# Editing a minibinder against a SleB domain protein

A helical methionine, with leucine, valine and tyrosine nearby, sits at the heart of this site on the target, a cell wall hydrolase SleB domain-containing protein from Magnetospira sp.

Target sequence: MGRTSVSRVLSRFAAGLLVLGTVLATEGITPSETASAAIPSGLETELHCLALNVYWEARSESLDGQLAVAGVTLNRMRSEEFPNTICGVVTQGLGKRHQCQFSWWCDGKSDEPTEEGAWKLAKMVARYALHANDRDPSQGALFYHANYVQPEWISKLKRVRKIGRHIFYRDPTKSRIGNS

Starting binder, 72 residues: MEMFEKLILQVLKNGSKEEKELYEEFAKEVESGPKKDSKKILKKYAKKAQKMSADQIQIKFLMFTMVEEFVQ

Predicted structure:
């Protein structure tokens, strides 16, 4: 006589999340006003940049795929070959219009997320990747491409794995995070 | 939200019986205790999940999400 174990778990999620989360969202808004402009500062700005990159690059991917894109972003931030901030990595370009590492940044369109559920998930993925995740699904990758693209640079890199529609690569001559 | 419900269903569908039972125990402990203890409880259960198998990322993410939503 009971509900399935899945239904029982979902009931607990709904009850717990519904009662506690809905009232708070609108009242603690003051700190965002100090983080203006395109120049990143502070942890909230860095988190926002990471979430945007996960959203635009991987919102249709599985959780592992989204965490892998977050992983590459963080791996780059920690690499001497890339900017040492998340926003720096995400907004990196070659100094020419429309030649950014992540095309959504330079495509001339609004970067504001439009799918609320996917955006909420991307923000949570970014928080988890920054604060709690001790595993990197990309396994130290610094590069990836969509599986329907054949970039010329893949001949110089070590393929690590495929997750969803992305294929991830590491530079075999340089450790994923260096030796620490 | 519908996105988080889909994630919950996916993690539970793909999880072992032991992972499902761990999450249920975790959720009960978080819901029955003071909100100030939720991060401590999360750390305790994340350590337990780590011992169960090599790939714990989905269940650990789900527990993290619950705490983030619960203490907000």

All structures here are computer models, and the binding outcomes are predicted from them rather than measured. Each step edits the current lead, meaning the best binder so far, and is compared with it.

## A54→L and L62→R

Is the binder predicted to bind better with A54→L and L62→R?

Result: No, far worse. Binder loop residue 54 loses its backbone hydrogen bond to target R135, while position 62, in helix 4, has no lasting contact before or after. The binder shifts, losing contacts with target L10 and L67. Either edit could be responsible, and both are dropped.

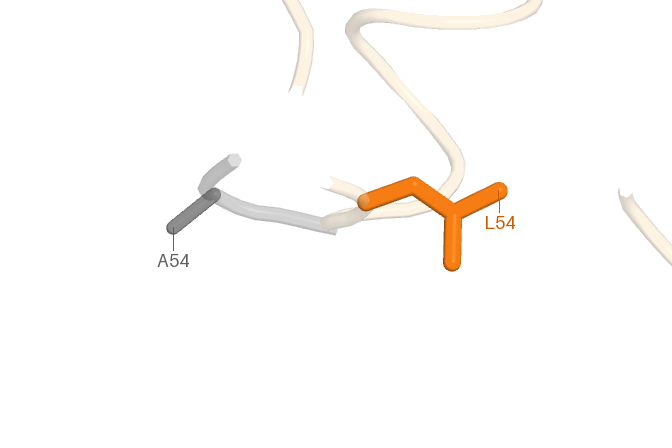
A54→L, with the old binder overlaid on the new pose, old side chain gray and new orange; target residues, blue in close-ups, are too distant to appear. Only one of the repeated predictions is pictured each time, with dashes for its possible hydrogen bonds; the text goes by what most predictions agree on, which may be fewer bonds.

## F4→L and V11→I

Are F4→L and V11→I tolerated without loss of predicted affinity?

Result: Yes, and it even improves. In binder helix 1, F4 lies against target K120, L121 and M124, whereas the smaller leucine only grazes L121. Position 11 stays off the interface, and binder Q58 leaves target L63. These thinner contacts do not explain the gain. Both edits carry forward.

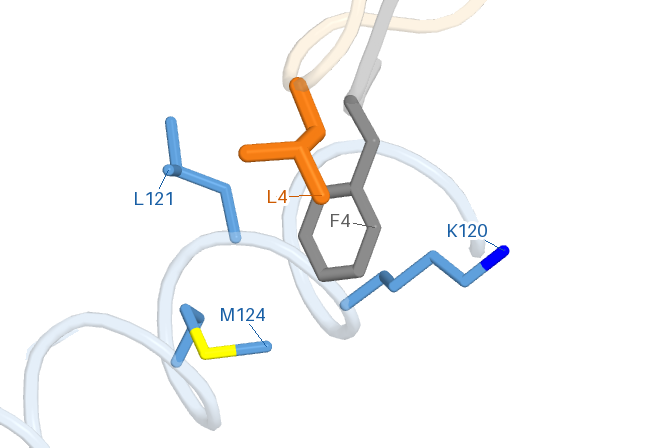
F4→L beside target K120, L121 and M124.

## M3→E and L4→F

Do M3→E and L4→F reduce the binder's predicted affinity?

Result: Yes, they reduce it. Phenylalanine regains its old contacts, while binder position 3 trades target A118 and L121 for G117 and A118. Putting a charge where methionine met nonpolar side chains may be costly, though the returning ring could also be at fault. Neither edit is kept.

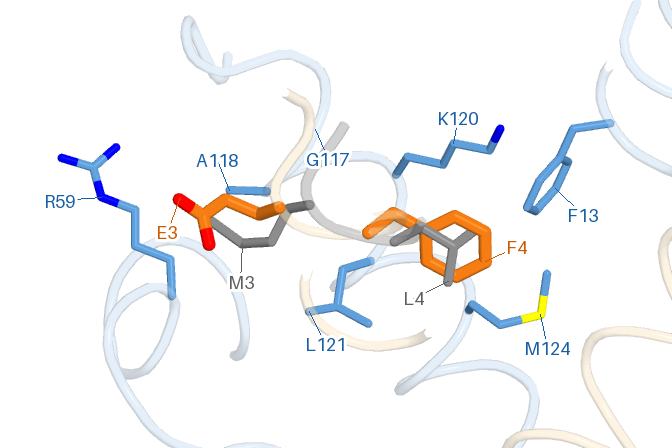
M3→E and L4→F near target G117, A118, K120, L121 and M124.

## E24→Y and E31→Y

Does the variant with E24→Y and E31→Y gain or lose predicted affinity?

Result: Neither. In binder helix 2, E24 brushes target R3 and E31 forms a salt bridge with target R12. Neither tyrosine holds a contact, and the binder sits differently, so these charged contacts seem dispensable. The current lead stands.

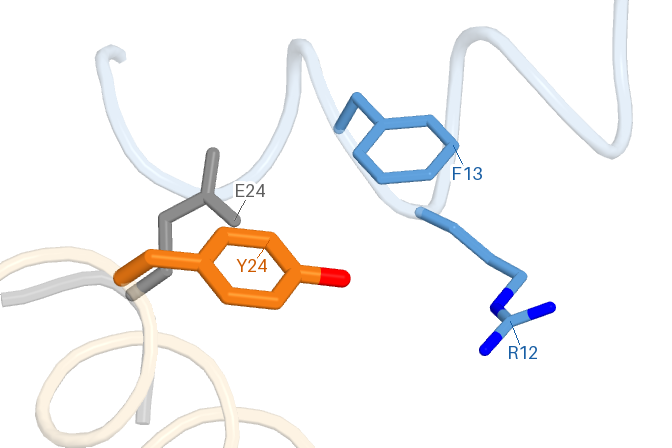
E24→Y with target R12 and F13, the old binder overlaid on the new pose.

## F64→L and E69→M

Do F64→L and E69→M improve predicted binding?

Result: No, it is far worse, and the variant cannot be placed reliably. In helix 4 of the current lead, F64 rests among target M124, R127, Y128 and A132, and E69 touches target F13. Leucine may cover that broad patch less well than a ring, but the two edits are not tested separately. Both are dropped.

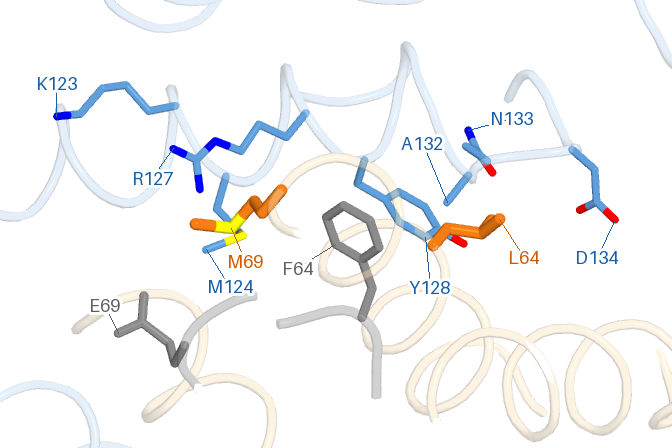
F64→L and E69→M overlaid on the earlier pose, near target M124, R127, Y128 and A132.

## I57→Q and E68→I

Can the binder take I57→Q and E68→I without losing predicted affinity?

Result: No, the loss is large, and no dependable complex emerges. Near one end of binder helix 4, I57 meets target L67 and P137. Near the other, E68 touches target M124 and pairs with R127. The edits make a nonpolar contact polar and remove a salt-bridging charge, and either could hurt. Neither is kept.

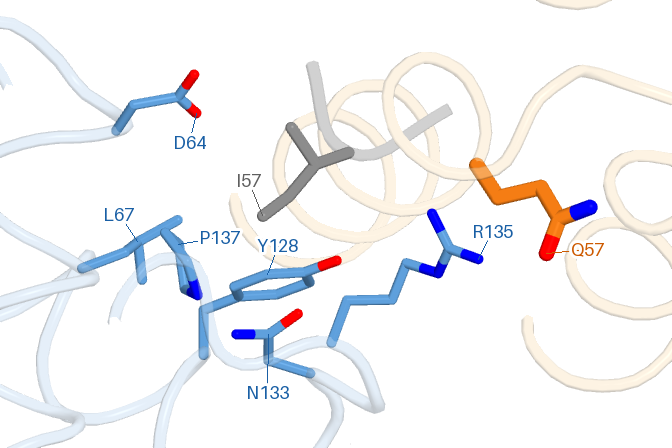
I57→Q overlaid on the earlier pose, near target L67, N133 and P137.

## I57→K and E68→L

Do I57→K and E68→L lower the computed affinity?

Result: Yes, greatly. Binder K57 keeps isoleucine's contacts and adds a salt bridge to target D134 and a hydrogen bond to the target's R135 backbone. Binder L68 still touches target M124 and R127 but has no charge to pair, and binder F64 leaves M124. The lost salt bridge would fit this step and the previous one, but so would the loss of I57. The current lead stays.

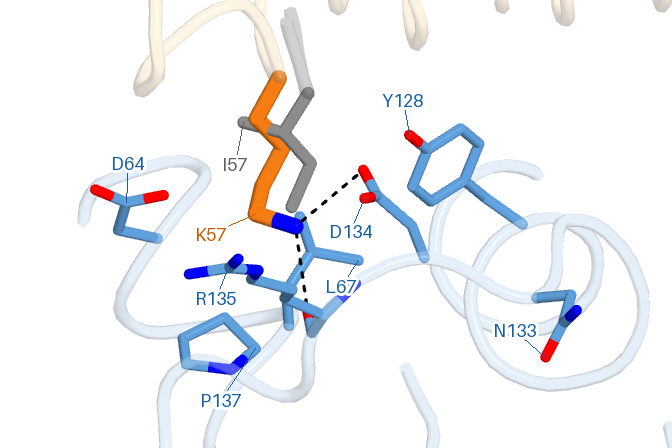
I57→K with target L67, D134, R135 and P137.

## I57→P and F61→L

Is affinity expected to rise or fall with I57→P and F61→L?

Result: It falls sharply. Binder F61 nestles among target L63, L121, M124, V125 and Y128, and leucine no longer reaches L121 or V125. Binder P57 keeps target L67 but exchanges P137 for D64, and helix 1's contacts rearrange as the binder shifts. An underfilled hydrophobic patch or a helix strained by proline could explain this. Both edits are discarded.

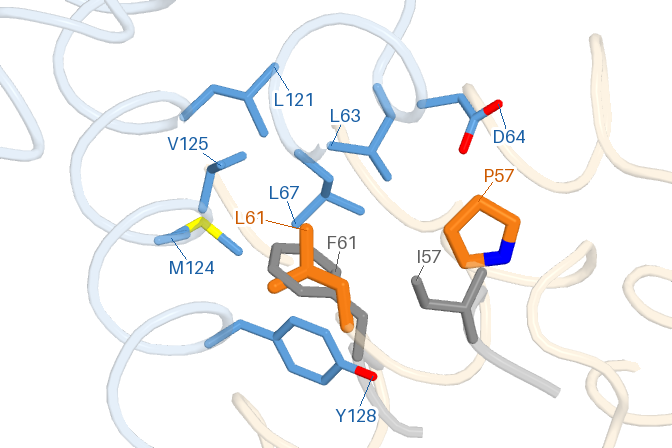
F61→L and I57→P among target L63, L67, L121, M124, V125 and Y128.

## L7→V

Does the modelled binder bind better with L7→V?

Result: No, about the same. Valine touches target L63 and L121 from helix 1 just as leucine does, suggesting that a smaller nonpolar side chain suffices here. The current lead keeps L7.

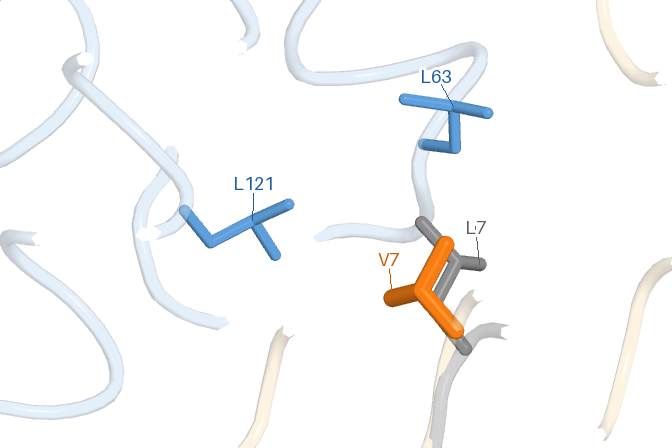
L7→V beside target L63 and L121.

## Q72→L

Is Q72→L tolerated without loss of predicted affinity?

Result: Yes, with essentially no change. The binder's terminal residue has no persistent target contact in either form. The binder shifts and its I8 leaves target F13, apparently at little cost. The edit is not adopted.

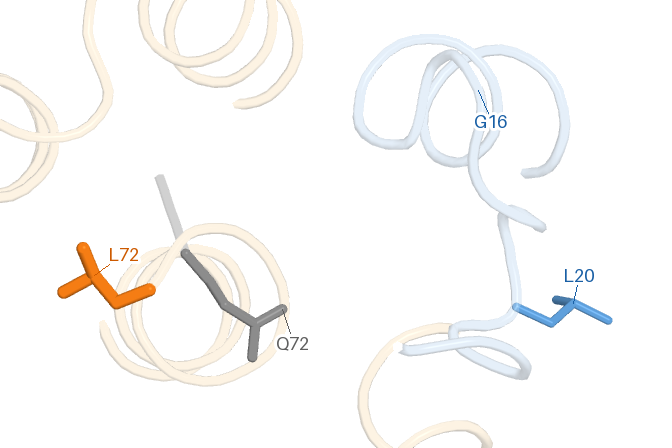
Q72→L with target G16 and L20.

## E31→W and F61→V

Do E31→W and F61→V weaken predicted binding?

Result: Yes, severely, and the binder's placement becomes uncertain. The edits remove the charge that pairs with target R12 and the ring that fills the patch around target M124. Since tyrosine at binder position 31 is tolerated, the small valine is the likelier cause, though tryptophan is not cleared. Neither is kept.

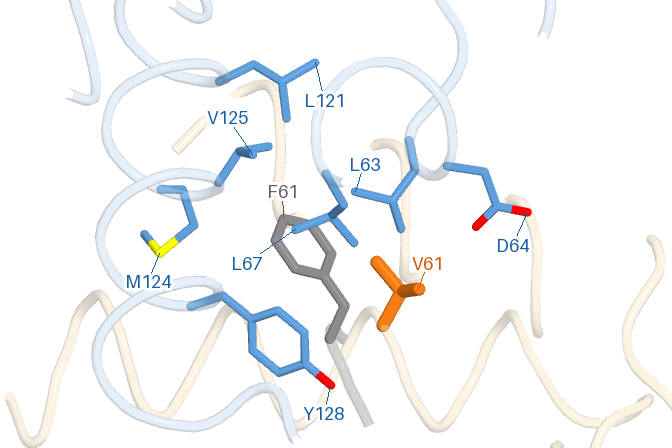
F61→V overlaid on the earlier pose, among target L63, L121, M124, V125 and Y128.

## K60→F

Does the K60→F variant gain or lose predicted affinity?

Result: It loses a great deal, and no trustworthy complex is found. Binder K60, in helix 4, forms a salt bridge with target D134, which an uncharged ring cannot replace. This edit stands alone, so the loss belongs to position 60, probably through that broken pair. Lysine stays.

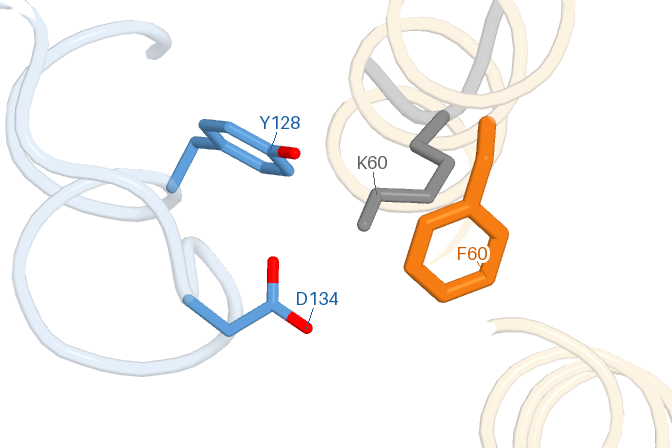
K60→F overlaid on the earlier pose, beside target Y128 and D134.

## L62→F

Is the binder expected to bind better with L62→F?

Result: Yes, better. In the current lead, L62 touches target F13, yet the new ring makes no lasting target contact. The binder shifts, bringing its M3, L4 and E5 against target K120, L10 and V6 respectively, while its M3, L7 and I8 leave target A118, L63 and F13. The benefit may be indirect, through repositioning helix 1. The edit carries forward.

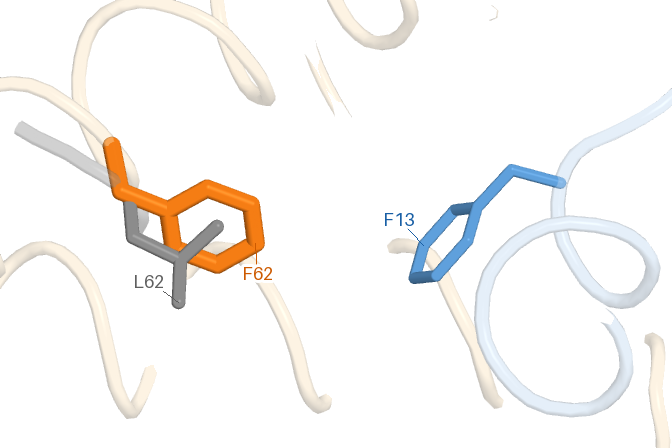
L62→F with target F13.

## G33→Y

Is G33→Y tolerated without loss of computed affinity?

Result: Yes, it stays about level. This binder loop residue hydrogen-bonds to target R12 through its backbone, which tyrosine does too, although binder S38 loses touch with R12. The side chain seems to add little, and glycine stays.

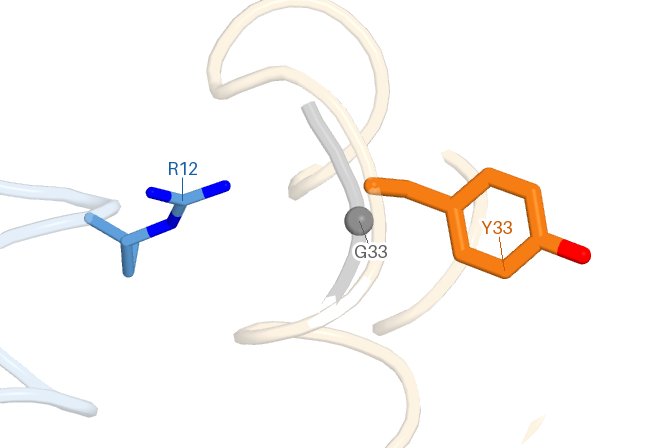
G33→Y beside target R12.

## E5→Y and E31→D

Do E5→Y and E31→D reduce predicted affinity?

Result: No, they leave it much as it is. Binder Y5 keeps target V6 and also reaches L10. Binder D31 keeps the current lead's salt bridge to target R8, gives up V9, and adds a salt bridge and a backbone hydrogen bond to R12, from which binder S38 withdraws. The added contacts bring no net benefit, and neither edit is kept.

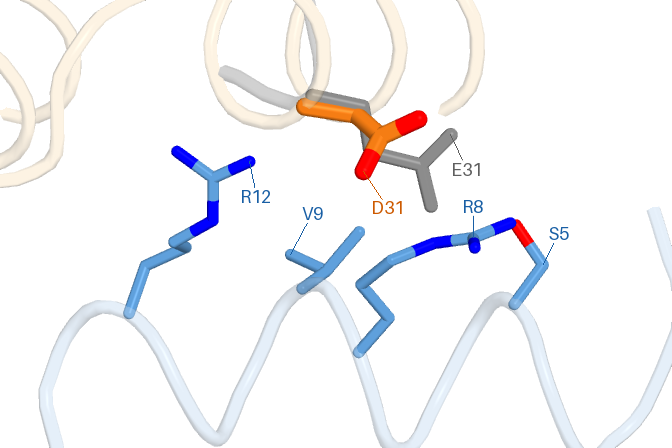
E31→D with target S5, R8, V9 and R12.

## Which design comes out best?

The best design carries F4→L, V11→I and L62→F. It is predicted to bind far better than the starting binder, and its interface is modelled with confidence.

Final sequence: MEMLEKLILQILKNGSKEEKELYEEFAKEVESGPKKDSKKILKKYAKKAQKMSADQIQIKFFMFTMVEEFVQ

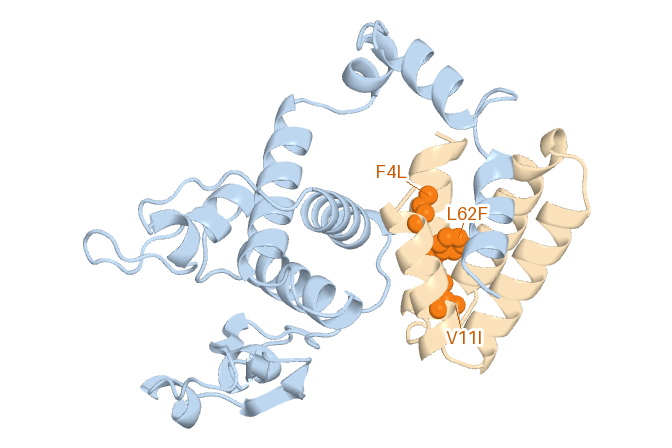
The whole final complex, target pale blue and binder pale orange, with side chains that differ from the start as orange spheres.

## What does this target want from a binder?

The predictions favor a binder whose helix 4 carries the interface, with aromatic F61 and F64 against the hydrophobic surface around target M124 and Y128, and nonpolar I57 beside target L67. Complementary charges flank this core: binder K60 for target D134, and binder E68 for target R127. Of these, only K60 is tested alone, so the case for the others rests on paired edits.

The predictions also favor phenylalanine at binder position 62, and L4 together with I11, although direct contacts do not explain those gains. Binder positions 5, 7, 24, 31, 33 and 72 each accept a substitution without predicted benefit. The changes to avoid are those that accompany large predicted losses: shrinking the central rings, removing the flanking charges, putting a polar residue or proline at 57, or combining A54→L with L62→R.